Researcher: The target is antibiotic biosynthesis monooxygenase from Vibrio: MSNVYLLAEIEAKPGLSESLYTLLTTLVTESRKEEGCITYELLQDIEKEELFIMREEWKSEQALTEHQQTPHFQYFVTTAQELNLLDKLDVKSFKIVA

The starting minibinder is: GAEERLRELLRRMPNPRLKRALEFYLRFAMLLLRGRGNEEDYELYVYYDEDDDGTVSLYLVIVDRDKGRRIYVVIDENGRFRIRFQ

This is the structural model for those sequences.
């Protein structure tokens, strides 16, 4: 098993950055409680308030799979869709090389 | 429904790198297919595309006619997962 590193770029639709921020901070708080979560850190672009980066590290692929099944992950996805908050979401996996 | 089609797509995926990527993000994709707590009749369009460098991508276009919205989900051989909401 190896750690999983993710960067998720999450962009709010115009005018919805504060709503997205509120929802994302709840997601951060709950995700950090998961046993398989090593890092869950929310960044916001200093120039473009709609643009956020979630920096994530998980103990394994299984831990990430379990994260995607949690009530707080499901709440984030369903609420963001219901309120039409997101313009885009891009996720890429990485490994630490140095 | 659309969820069943997505599971069948995974089961029958011939490209092993795309299969691994789709499997990795399957539950996220399933959540994107769900409506407000109940299964809804979403239209799902599936196609593949190859870019100039030969990277193959799987495109899932999820059309919610009730809300007049479209979700474009793109998963590529390199494990990138991208979503555009319209």
């Amino acid at each position: 098993m190896s750690n999983v590193y993710l960067l998720a770029e999450i962009e709010a639709k115009p005018g919805l950055s504060e709503s997205l921020y509120t929802l994302l901070t709840t997601l951060v708080t709950e995700s950090r409680k998961e046993e398989g979560c090593i890092t869950y850190e929310l960044l916001q672009d200093i120039e473009k308030e709609e643009l956020f980066i979630m920096r994530e590290e998980w103990k394994s692929e299984q831990a990430l799979t379990e994260h995607q099944q949690t009530p707080h992950f499901q709440y984030f996805v369903t609420t963001a869709q219901e309120l039409n908050l997101l313009d885009k979401l891009d996720v890429k996996s990485f490994k630490i090389v140095a | 429904g659309a969820e069943e089609r997505l599971r069948e797509l995974l089961r029958r995926m011939p490209n092993p790198r795309l299969k691994r990527a789709l499997e990795f993000y399957l539950r996220f994709a399933m959540l994107l297919l769900r409506g407000r707590g109940n299964e809804e009749d979403y239209e799902l369009y599936v196609y593949y595309d190859e870019d100039d460098d030969g990277t193959v991508s799987l495109y899932l276009v999820i059309v919610d006619r009730d809300k007049g919205r479209r979700i474009y989900v793109v998963i590529d051989e390199n494990g990138r997962f991208r979503i555009r909401f319209q």

Modeller: All structures and outcomes here are computational predictions, not laboratory measurements.

Researcher: If the binder carries Arg82Phe, does predicted binding suffer?

Modeller: Yes, it suffers. Either side chain at this strand 4 position rests against target Asp90, but a positive charge probably suits that acidic neighbour better than an aromatic ring. Binder Arg69 also loses contact with target Asn84. Arg82 stays.

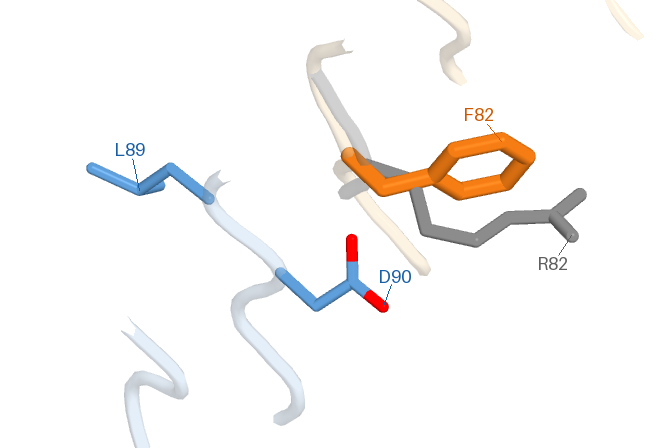
Arg82Phe near target Leu89 and Asp90, with the old side chain gray, the new one orange and target residues blue. The close-ups each come from a single predicted structure, whose polar contacts are dashed; the text counts only contacts that most of the models share.

Researcher: Does Phe81Leu help or hurt?

Modeller: It is predicted to help, and joins the parent sequence. Both residues pair their strand 4 backbone with target Val91 and pack against it. Leucine may fit more comfortably, though the unchanged contacts don't explain the gain.

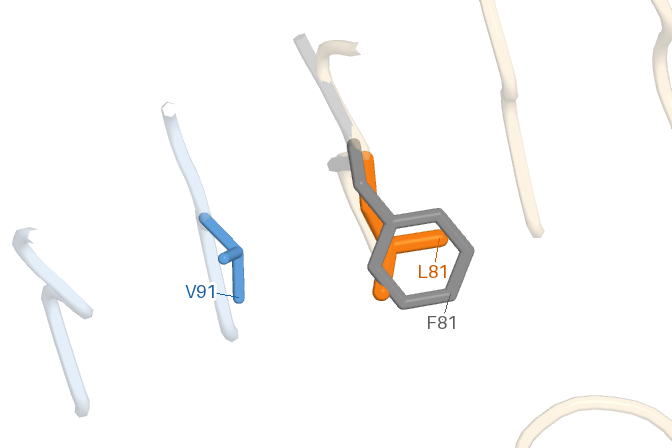
Phe81Leu beside target Val91.

Researcher: With Leu31Arg, Glu39Gly and Gly79Lys, is the candidate modelled as stronger or weaker than the parent sequence?

Modeller: Much weaker, with no reliable placement on the target. In the parent sequence, Leu31 in helix 2 lies against target Phe73, Gln74 and Val77, loop residue Glu39 has no lasting contact, and Gly79 in strand 4 grazes target Val91. No single mutation can be blamed, and none is kept.

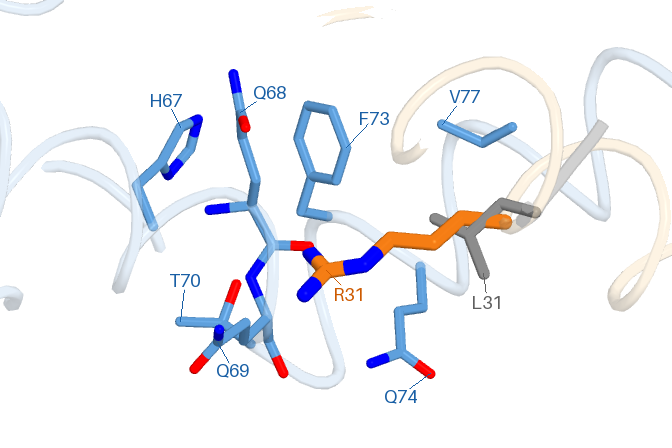
Leu31Arg, overlaid on the parent pose, near target Phe73, Gln74 and Val77.

Researcher: Could Phe24Tyr, Arg69Lys and Phe85Tyr weaken the predicted interaction?

Modeller: Yes, it likely weakens sharply, so they are dropped. Before mutation, Phe24 in helix 2 touches target Leu64, Arg69 in strand 3 hydrogen-bonds to target Gln81's backbone, and Phe85 in strand 4 meets target Leu86 and Lys88. Added hydroxyls or the shorter lysine might disturb these contacts, but the resulting complex is too uncertain to tell.

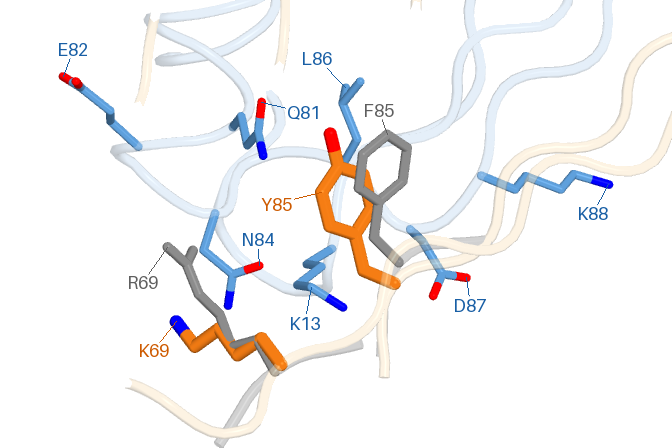
Phe85Tyr and Arg69Lys, overlaid on the parent pose, near target Gln81, Asn84, Leu86 and Lys88.

Researcher: Does Arg27Pro reduce predicted binding?

Modeller: No, it increases it, and we keep it. Proline preserves this helix 2 position's packing against target Gln68 and Gln69. Binder Phe24 gains a backbone hydrogen bond to target Gln68, and binder Phe85 now packs against target Asp87. Proline often disrupts helices, but here it may adjust the backbone favorably.

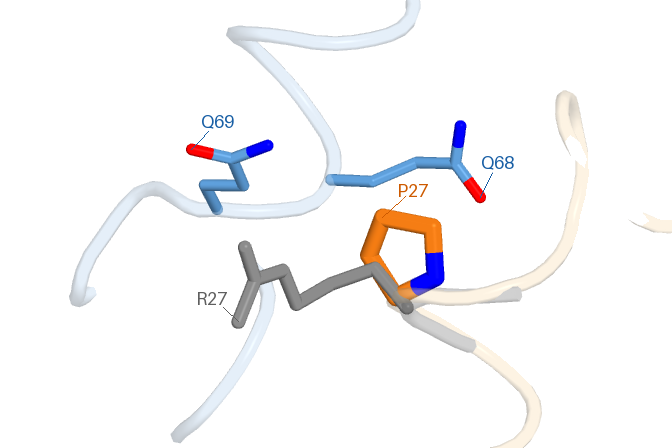
Arg27Pro beside target Gln68 and Gln69.

Researcher: With Phe24Arg, Leu31Arg and Ile83Val, would binding be expected to suffer?

Modeller: No, it is predicted to improve, and all three are carried forward. Arg24 still touches target Leu64, and adds a salt bridge to target Glu61 and a hydrogen bond to target Ser93. Arg31 gives up target Phe73 but hydrogen-bonds to target Gln74 and Thr78. Val83 retains strand 4's pairing and packing with target Leu89. Binder Arg20 and Arg84 lose salt bridges, yet arginine's greasy stem and charged tip plausibly suit these mixed surfaces. The credit can't be divided, although Arg31 is evidently tolerated in this company.

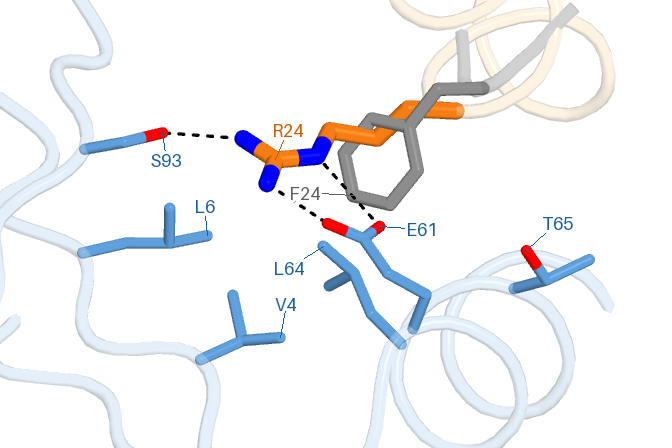
Phe24Arg near target Glu61, Leu64 and Ser93.

Researcher: Do Phe28Leu, Leu32Ala and Gly35Phe help or hurt?

Modeller: They are predicted to hurt badly, and are discarded. All lie in helix 2. Leu28 keeps target Phe73 and Val77 but no longer reaches target Leu89. Ala32 loses target Val77 and the backbone hydrogen bond to target Gln81. Phe35's new packing against Gln81 probably cannot offset the thinner hydrophobic cover.

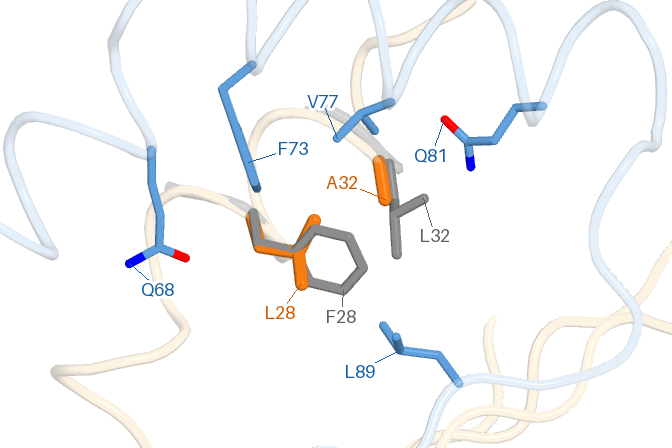
Phe28Leu and Leu32Ala near target Phe73, Val77, Gln81 and Leu89.

Researcher: Is the Asp64Asn candidate a stronger or weaker predicted binder?

Modeller: Neither; it comes out about equal. This strand 2 position has no consistent target contact with either residue, so its charge seems to matter little. Asp64 remains.

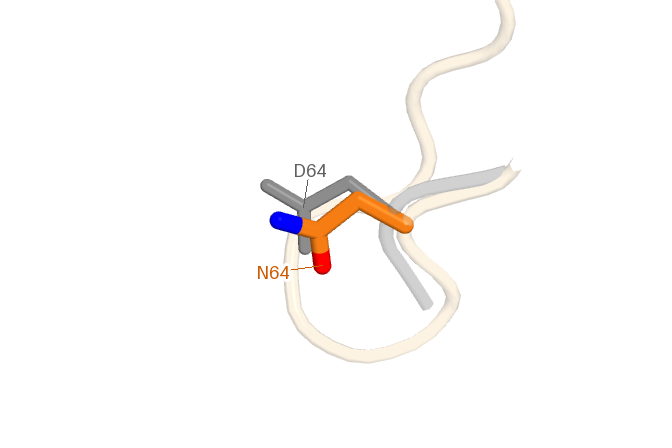
Asp64Asn, with no target residue close enough to draw.

Researcher: Could Gly35Asn weaken the interaction?

Modeller: Unlikely; predicted binding stays similar. Glycine only brushes target Thr78 and Gln81, whereas asparagine packs against and hydrogen-bonds to both. Binder Leu32 loses its backbone bond to Gln81, however, so the changes may cancel. We keep the parent sequence.

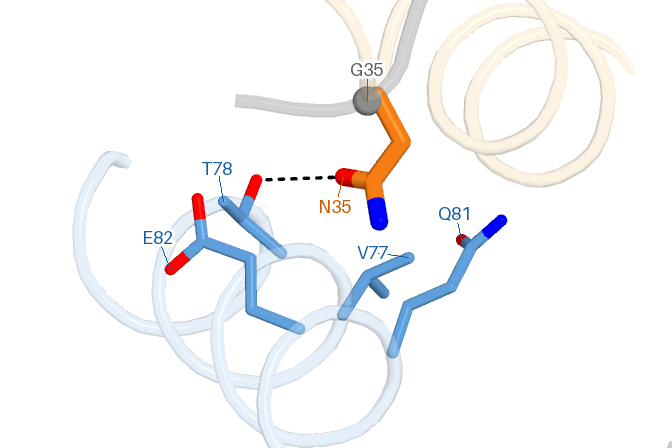
Gly35Asn beside target Thr78 and Gln81.

Researcher: Does Gly35Val reduce predicted binding?

Modeller: No, it holds. Valine adds packing against target Gln81 without a clear benefit, suggesting this position accepts polar or nonpolar side chains. The parent sequence is unchanged.

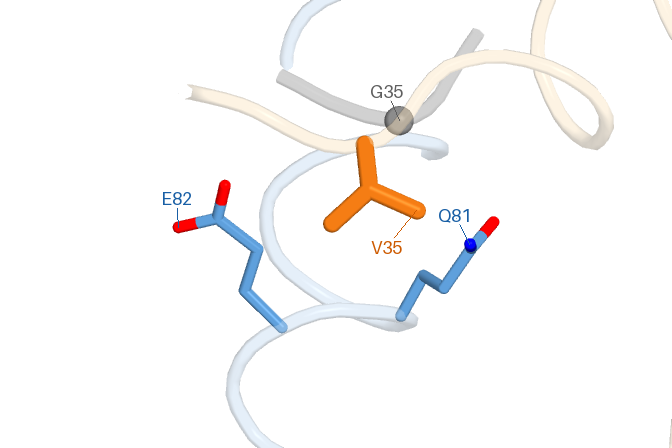
Gly35Val near target Gln81 and Glu82.

Researcher: If we make Phe85Glu, does modelled binding suffer?

Modeller: Yes, severely, so Phe85 stays. It packs against target Leu86, Asp87 and Leu89, while its backbone hydrogen-bonds to target Lys13 and Asp87. Glutamate loses all of this and merely skims target Asn84. Binder Arg31, Leu32 and Arg69 lose contacts too. A negative charge probably fits poorly between leucines and an aspartate, loosening the wider interface.

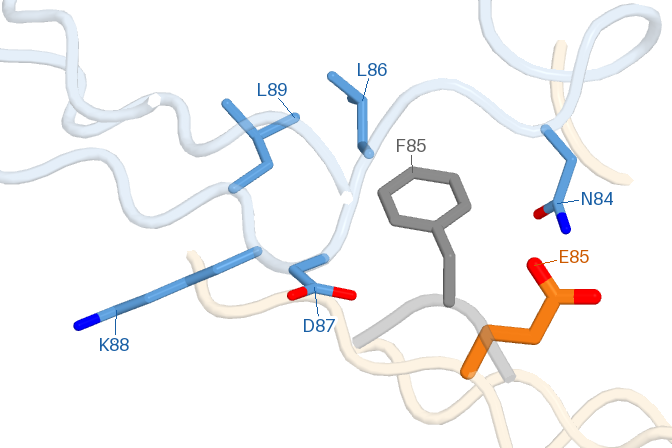
Phe85Glu near target Asn84, Leu86, Asp87 and Leu89.

Researcher: Do Tyr25Arg, Arg80Gly and Gln86Lys help or hurt?

Modeller: They hurt greatly in the prediction, and aren't retained. Arg25 in helix 2 packs against target Val91, which tyrosine only grazed, and position 86 has no stable contact either way. Gly80 in strand 4 forfeits arginine's salt bridge to target Asp90 and packing against target Lys92. That loss, with glycine's flexibility in a strand, is a plausible cause, even though binder Arg84 regains a bridge to Asp90.

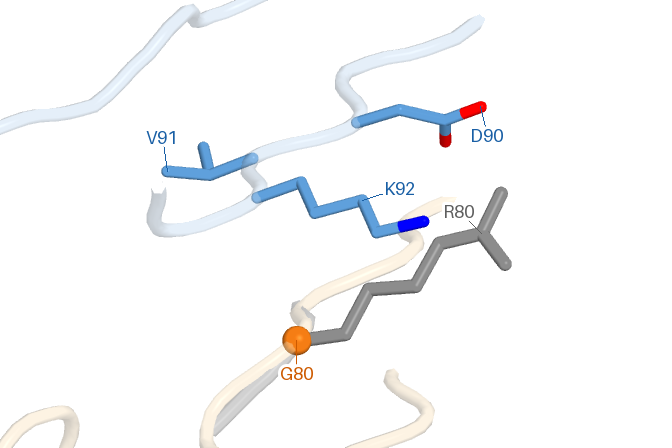
Arg80Gly near target Asp90, Val91 and Lys92.

Researcher: Which describes the candidate with Phe28Gln, Tyr42Met and Phe85Ala: stronger or weaker?

Modeller: It is predicted to be far weaker, lacks a dependable bound arrangement, and is set aside. Tyr42 in strand 1 hardly meets the target, but Phe28 and Phe85 both cover target Leu89. Removing both rings likely strips away central hydrophobic packing.

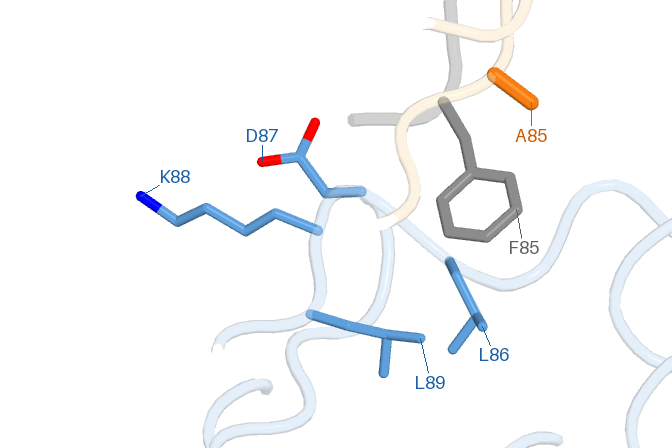
Phe85Ala, overlaid on the parent pose, near target Leu86, Asp87 and Leu89.

Researcher: Could Tyr25Arg, Phe28Pro and Leu32Phe weaken the interaction?

Modeller: Yes, a steep drop is predicted, with no trustworthy docking, so we leave them out. Tyr25 makes only glancing contact, while Phe28 and Leu32 share target Val77. Proline removes a ring and, following Pro27, may distort helix 2; Phe32 could add crowding. Their separate effects are unknown.

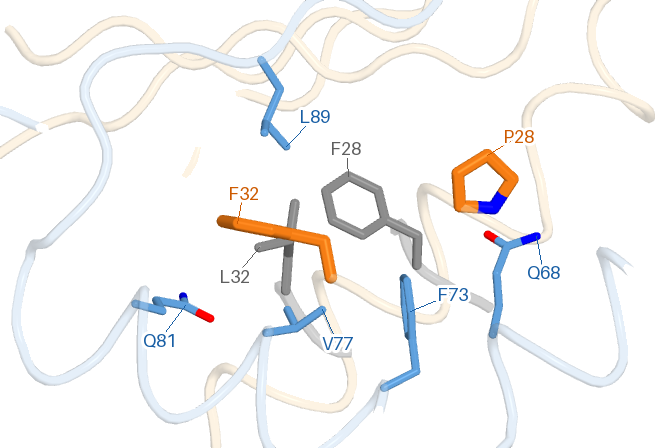
Phe28Pro and Leu32Phe, overlaid on the parent pose, near target Phe73, Val77, Gln81 and Leu89.

Researcher: Do Gly35Val, Arg65Tyr and Gly79Lys reduce predicted binding?

Modeller: No, they increase it, giving a new parent sequence. Lys79 forms a salt bridge to target Glu61, which glycine cannot do. Val35 packs against target Thr78 and Gln81, though binder Leu32 loses its backbone bond to Gln81. Loop position 65 has no regular contact before or after. Since Gly35Val alone was neutral, the bridge is a reasonable explanation, but Gly79Lys isn't isolated and also appeared in a much weaker prediction.

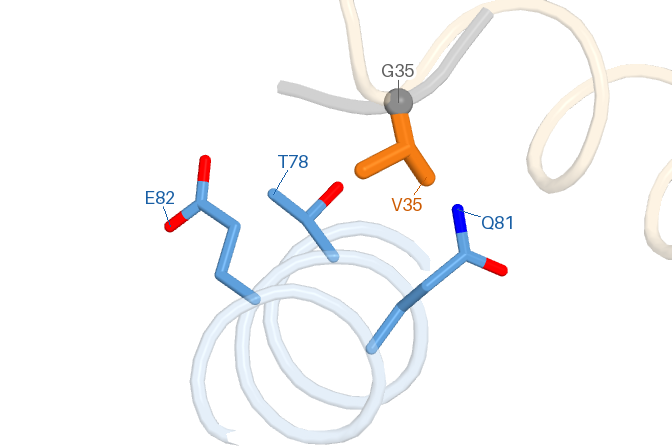
Gly35Val near target Thr78, Gln81 and Glu82.

Researcher: With Arg24Asn, Leu32His and Arg69His, would predicted binding suffer?

Modeller: Yes, heavily; no convincing complex emerges, and the parent sequence stands. Asparagine lacks the charge for Arg24's bridge to target Glu61. Histidine is more polar than Leu32, which lies against target Val77 and Gln81, and shorter than Arg69, which reaches target Asn84. Any of these could contribute.

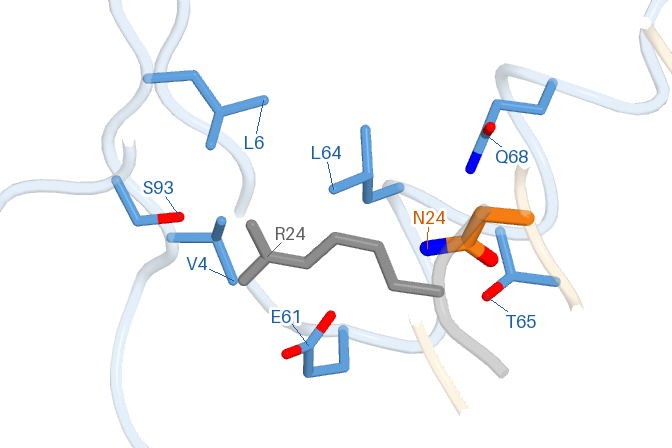
Arg24Asn, overlaid on the parent pose, near target Glu61, Leu64, Gln68 and Ser93.

Researcher: Does Arg24Lys help or hurt?

Modeller: It is predicted to hurt a great deal, so Arg24 stays. Lysine keeps the hydrogen bonds to target Gln68 and Ser93 but loses the Glu61 bridge and Leu64 packing. Binder Phe85 also slips off target Leu89. Positive charge alone seems insufficient; arginine's longer reach and broad, flat tip probably let it engage several partners together.

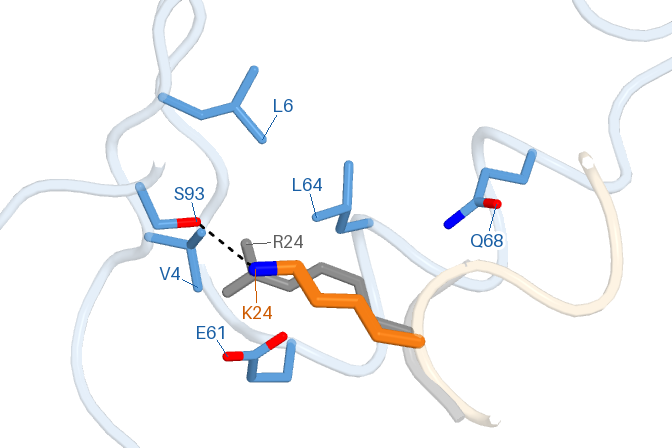
Arg24Lys near target Glu61, Leu64, Gln68 and Ser93.

Researcher: Which design comes out best overall?

Modeller: It carries Phe24Arg, Arg27Pro, Leu31Arg, Gly35Val, Arg65Tyr, Gly79Lys, Phe81Leu and Ile83Val, and is predicted to bind far better than the start, with a confidently modelled interface.

Its sequence is: GAEERLRELLRRMPNPRLKRALERYLPFAMRLLRVRGNEEDYELYVYYDEDDDGTVSLYLVIVDYDKGRRIYVVIDENKRLRVRFQ

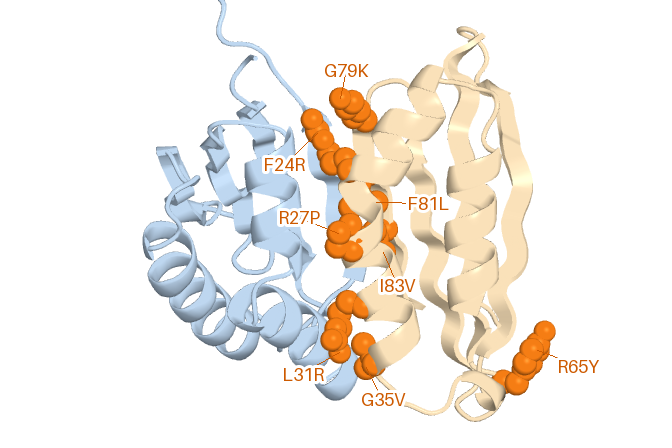
The final complex, with the target pale blue, the binder pale orange and side chains differing from the start as orange spheres.

Researcher: What does this target want from a binder?

Modeller: The predictions favor a strand and a helix acting together. Binder strand 4 pairs with target Val91, Leu89 and Asp87 through Leu81, Val83 and Phe85, with aliphatic side chains serving at the first two. In helix 2, binder Phe28 and Leu32 cover the hydrophobic patch of target Phe73, Val77 and Leu89, while Pro27 sits against target Gln68 and Gln69.

Around this core, they favor long, basic binder side chains: Arg24 and Lys79 at target Glu61, Arg80 and Arg82 at target Asp90, and Arg31 at target Gln74. Binder positions 35 and 64 tolerate some variation.

The predictions argue against an acid at binder position 85, lysine at 24 and phenylalanine at 82. With less certainty, because those mutations came in groups, they also discourage shrinking Phe28, replacing Leu32 or removing Arg80's side chain.